Interviewer: A phenylalanine sits amid the leucines and methionines of this helical site. What protein is it in?

Designer: A GbsR/MarR family transcriptional regulator from Longimonas, possibly just one domain of it. Every structure and outcome here comes from a prediction model, so real binding may differ.

Interviewer: The target reads: MSASTSSDAGQAYNDAVASLVTFWGEMASQWGINRTMAQIHARLFCADAPMNTDEIMEALDISRGNANMNLRSLTEWRLVSKQHLPGSRKDYYEADTDVWRITARIIEERQRRELQPVQAQLEDCRAQLPETETPAATARTDMLRERLDALIDLMEAFEAVSEVLLPLVQESNTDTLGQLVQMAQLVANATDTAPRSAAANPPPTRDAPASSSPSNGTAAPSPDAA

The starting minibinder reads: DEEFEEQIEALLILFFLHFADLFFDFVGPLRKALEKAEDGDDYDDAIDEFLEAIADFPEDFEELFEKYLGAFEKIDEEHEEEEEEEQ

How do they meet?

Designer: The binder has 87 residues, so any higher number belongs to the target. Its first helix lies along hydrophobic residues including that phenylalanine, F158. Its second reaches R147 and L151, and its third covers M183, L186 and V187.

Interviewer: What about F to V at position 23?

Designer: F23, in the first helix, rests against L115, L154, M155 and F158. The mutant is predicted to bind better and becomes the parent sequence. V23 keeps L115 and F158, while neighboring F24 trades F158 for I107 and L115. The smaller side chain probably lets the helix settle differently.

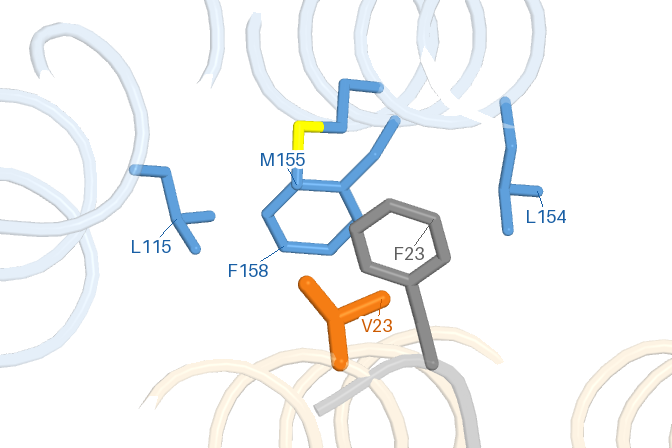
F to V at position 23 beside L115, L154, M155 and F158, with the old side chain gray, the new one orange and target residues blue. Each close-up shows one of several predicted models, with close polar atoms joined by dashes; the text goes by what most predictions agree on, which may be fewer bonds.

Interviewer: And D to E at 44 with I to Q at 54?

Designer: D44, in the second helix, has a salt bridge and a backbone hydrogen bond to R140. I54, in a loop, touches L151. Computed binding goes up, and both swaps carry forward. The longer E44 keeps the salt bridge and reaches L144, while Q54 has no steady partner. The pose shifts, and D48 moves from R140 to R147. Neither swap can take sole credit.

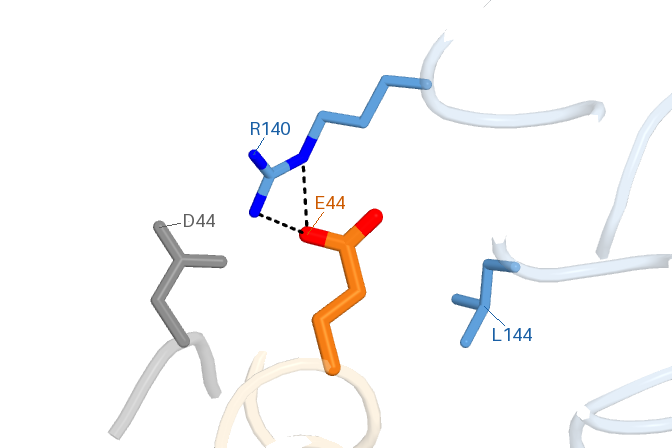
D to E at position 44 near R140 and L144, with the old binder overlaid on the new pose.

Interviewer: E to H at position 6?

Designer: E6, early in the first helix, lies against Q179. Predicted binding is about unchanged, so the parent sequence stays. H6 touches Q179 too, suggesting that this contact needs no negative charge.

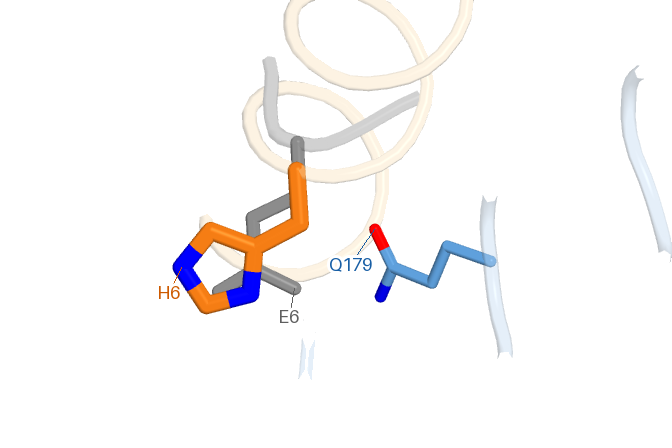
E to H at position 6 beside Q179.

Interviewer: What happens with E to D at 63 and K to I at 74?

Designer: Both are in the third helix, where E63 has no lasting target contact and K74 leans on L186. The pair is predicted to be tolerated, without gain, and is not kept. D63 stays free and I74 still meets L186, as either isoleucine or lysine's carbon chain can.

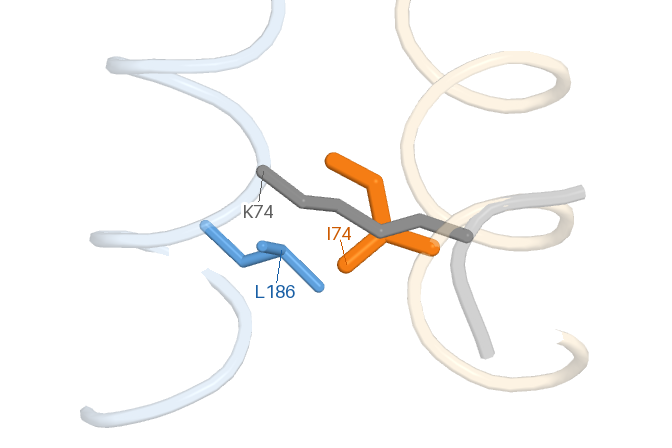
K to I at position 74 beside L186.

Interviewer: Q to N at 7, D to F at 60 and K to H at 74?

Designer: Q7 touches M183, K74 touches L186, and D60, in the third helix, has no steady partner. Computed binding holds level, and the parent sequence remains. None of the new residues holds a contact, but the pose shifts and binder L12 gains L168. The lost contacts may be minor, or compensated.

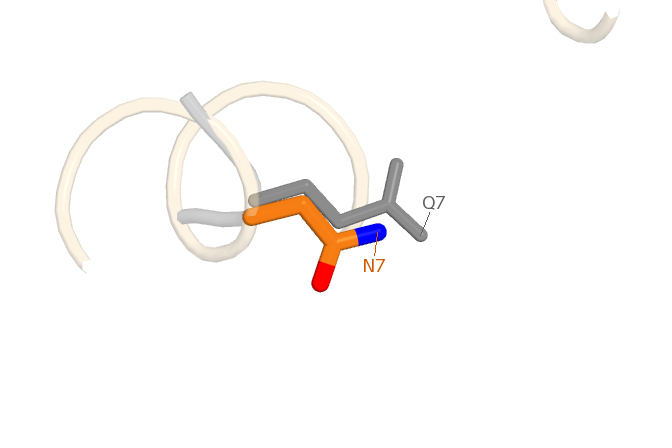
Q to N at position 7, with the old binder overlaid on the new pose.

Interviewer: How about F to W at position 19?

Designer: F19, in the first helix, sits against L154, F158 and V161. This mutant is a poorer predicted binder and is dropped. W19 retains F158 and V161 but exchanges L154 for A157. The larger ring may fit this space less well.

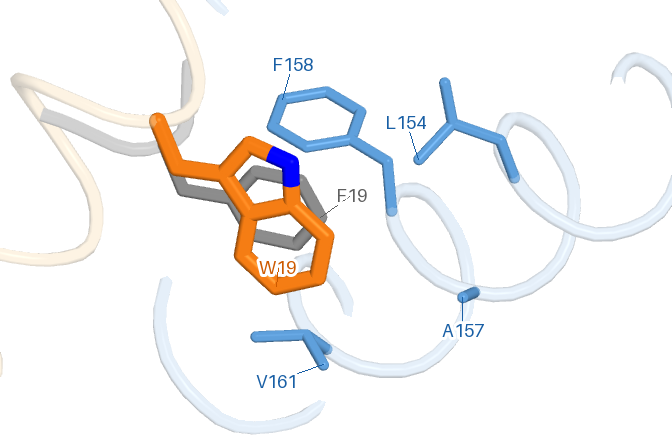
F to W at position 19 among L154, A157, F158 and V161.

Interviewer: E to D at position 6?

Designer: The parent sequence still has E6 against Q179. Computed binding hardly moves, so E6 stays. The shorter D6 also reaches Q179, so this position seems permissive.

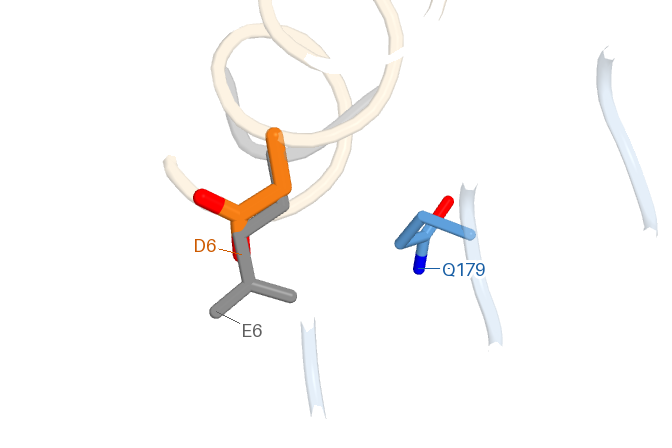
E to D at position 6 beside Q179.

Interviewer: What about F to Y at 16, V to I at 27 and A to D at 55?

Designer: F16 nestles among I107, F158, V161, S162, L165, L166 and V169. V27, further along the first helix, touches E114, L115 and V118. Loop residue A55 has no regular partner. Together the swaps are predicted to be advantageous, and this becomes the parent sequence.

Y16 keeps the ring's contacts and adds a hydrogen bond to S162, a polar spot in a greasy pocket. I27 meets L115 and M155, D55 stays free, and the pose shifts. The hydroxyl and the larger aliphatic side chain plausibly help, but neither is isolated.

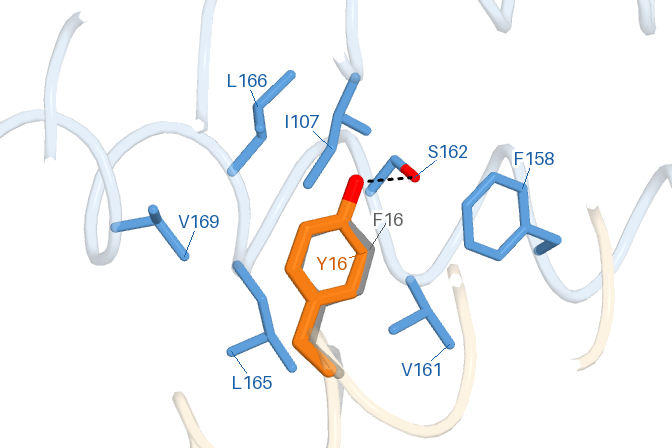
F to Y at position 16 among I107, F158, V161, S162, L165, L166 and V169.

Interviewer: F to W at 19, with D to E at 41 and G to A at 70?

Designer: F19 contacts L154, F158 and V161. Neither D41, in a loop, nor G70, in the third helix, holds on to the target. The combination is computed to be unfavorable and is set aside. W19 adds A157, E41 stays free, and A70 grazes A190. The pose shifts and Y16 loses V161, perhaps crowded by the tryptophan.

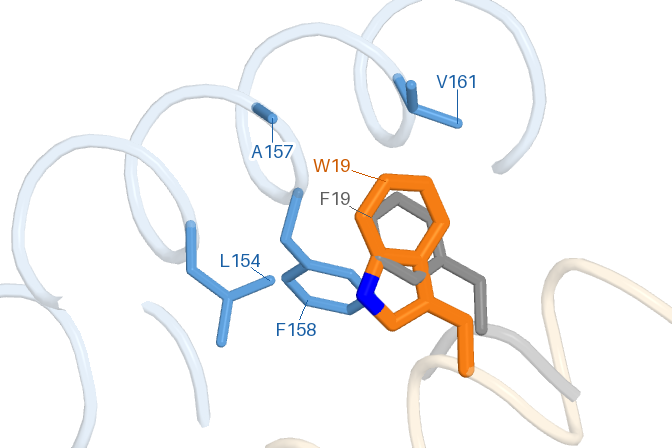
F to W at position 19 beside L154, A157, F158 and V161.

Interviewer: And G to A at 70 alone?

Designer: G70 has no steady contact. The mutant is predicted to bind about equally and is not adopted. The pose moves, but A70 finds no partner either, so it is unlikely to explain the previous loss.

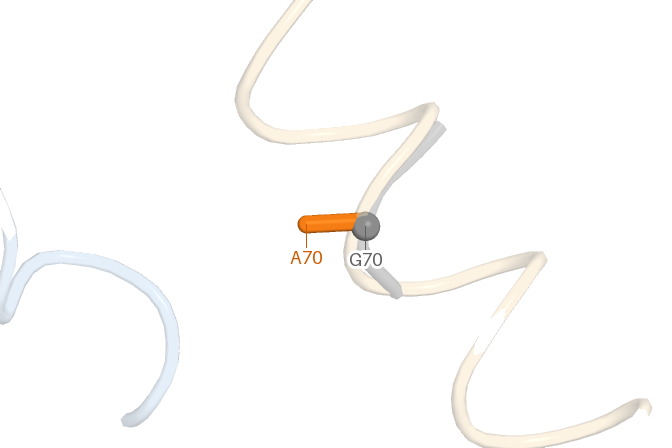
G to A at position 70.

Interviewer: F to W at 19 alone, on this parent sequence?

Designer: F19 again starts against L154, F158 and V161. Computed binding goes down, so phenylalanine stays. W19 trades L154 for A157, and Y16 loses V161. Tryptophan fares worse whether or not L154 is retained, so bulk is the likelier problem.

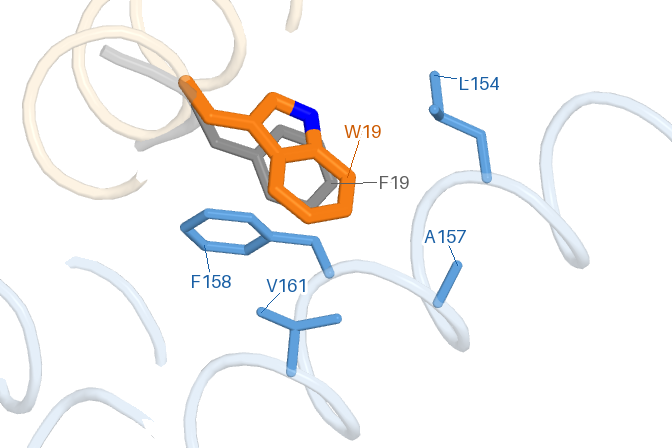
The lone swap of F to W at position 19 near L154, A157, F158 and V161.

Interviewer: E to K at 9 with L to I at 30?

Designer: Both lie in the first helix, E9 against L168 and L30 against V118 and L122. The mutant is predicted to bind far worse and is discarded. K9 only brushes V169, and I30 only brushes V118. The pose shifts, with Q7 and L11 losing M183 and A10 losing Q179. Either the charge reversal or the altered branching could unseat the helix.

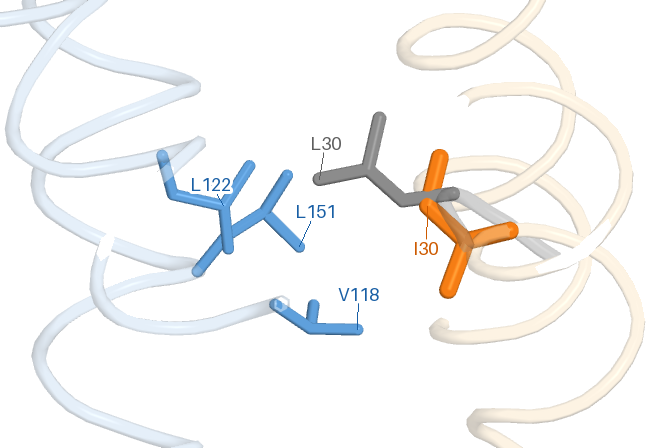
L to I at position 30 near V118, L122 and L151.

Interviewer: H to Q at 18 with L to I at 30?

Designer: H18, in the first helix, has no stable contact, while L30 touches V118 and L122. This pair is predicted to be damaging and is not kept. Q18 stays free, and I30 keeps V118 but exchanges L122 for L151.

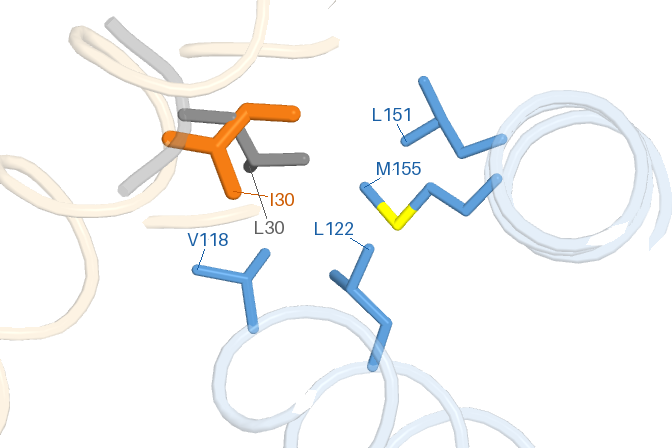
L to I at position 30 beside V118, L122, L151 and M155.

Interviewer: And H to Q at 18 alone?

Designer: H18 has no contact to lose. Predicted binding stays about the same, as does the parent sequence. Q18 makes no steady contact either, which points to I30 as the earlier liability. Isoleucine branches closer to the backbone than leucine, and misses L122 in both mutants carrying it.

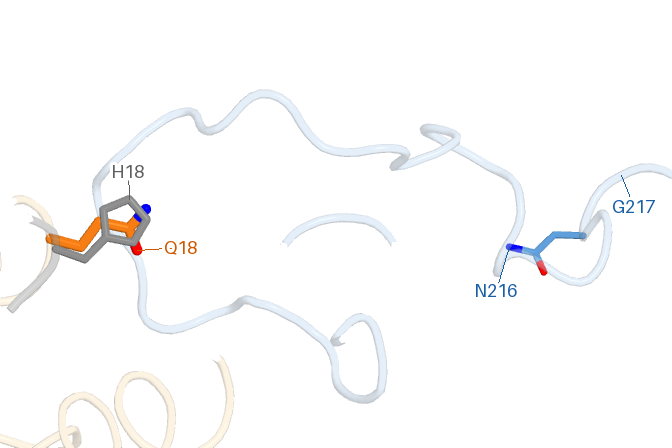
H to Q at position 18, with N216 and G217 drawn.

Interviewer: Y to H at position 68?

Designer: Y68, in the third helix, covers V187. The mutant is a much poorer predicted binder, so tyrosine stays. H68 has no steady contact, and the shifted pose separates Q7 from M183, F57 from L151 and D45 from R140. The smaller, more polar ring probably fails to brace this end of the binder.

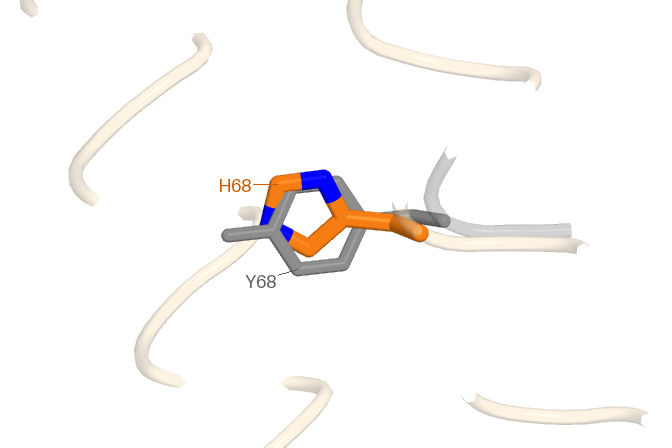
Y to H at position 68, with the old binder overlaid on the new pose.

Interviewer: Which design comes out best?

Designer: The one carrying Y16, V23, I27, E44, Q54 and D55. It is predicted to bind far better than the start, with a confidently modelled interface.

Its sequence is: DEEFEEQIEALLILFYLHFADLVFDFIGPLRKALEKAEDGDDYEDAIDEFLEAQDDFPEDFEELFEKYLGAFEKIDEEHEEEEEEEQ

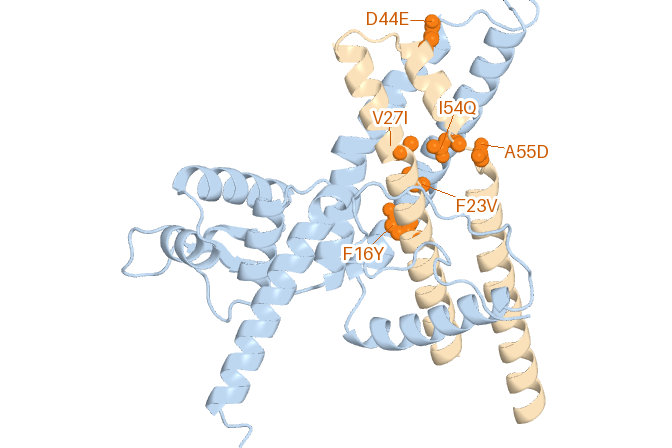
The final complex, with the target pale blue, the binder pale orange and the changed side chains as orange spheres.

Interviewer: So what does this target want from a binder?

Designer: The predictions favor a hydrophobic first helix with carefully sized side chains: phenylalanine at 19 and the smaller valine at 23 against F158, and leucine at 30 against V118 and L122. Tyrosine at 16, bonding to S162, and isoleucine at 27 are favored as part of a group. Acidic residues in the second helix suit R140, which pairs with D45 and D48 in the final model, and tyrosine at 68 suits V187.

Positions 6, 18, 70 and 74 look flexible. The predictions argue against tryptophan at 19, isoleucine at 30, especially alongside lysine at 9, and histidine at 68.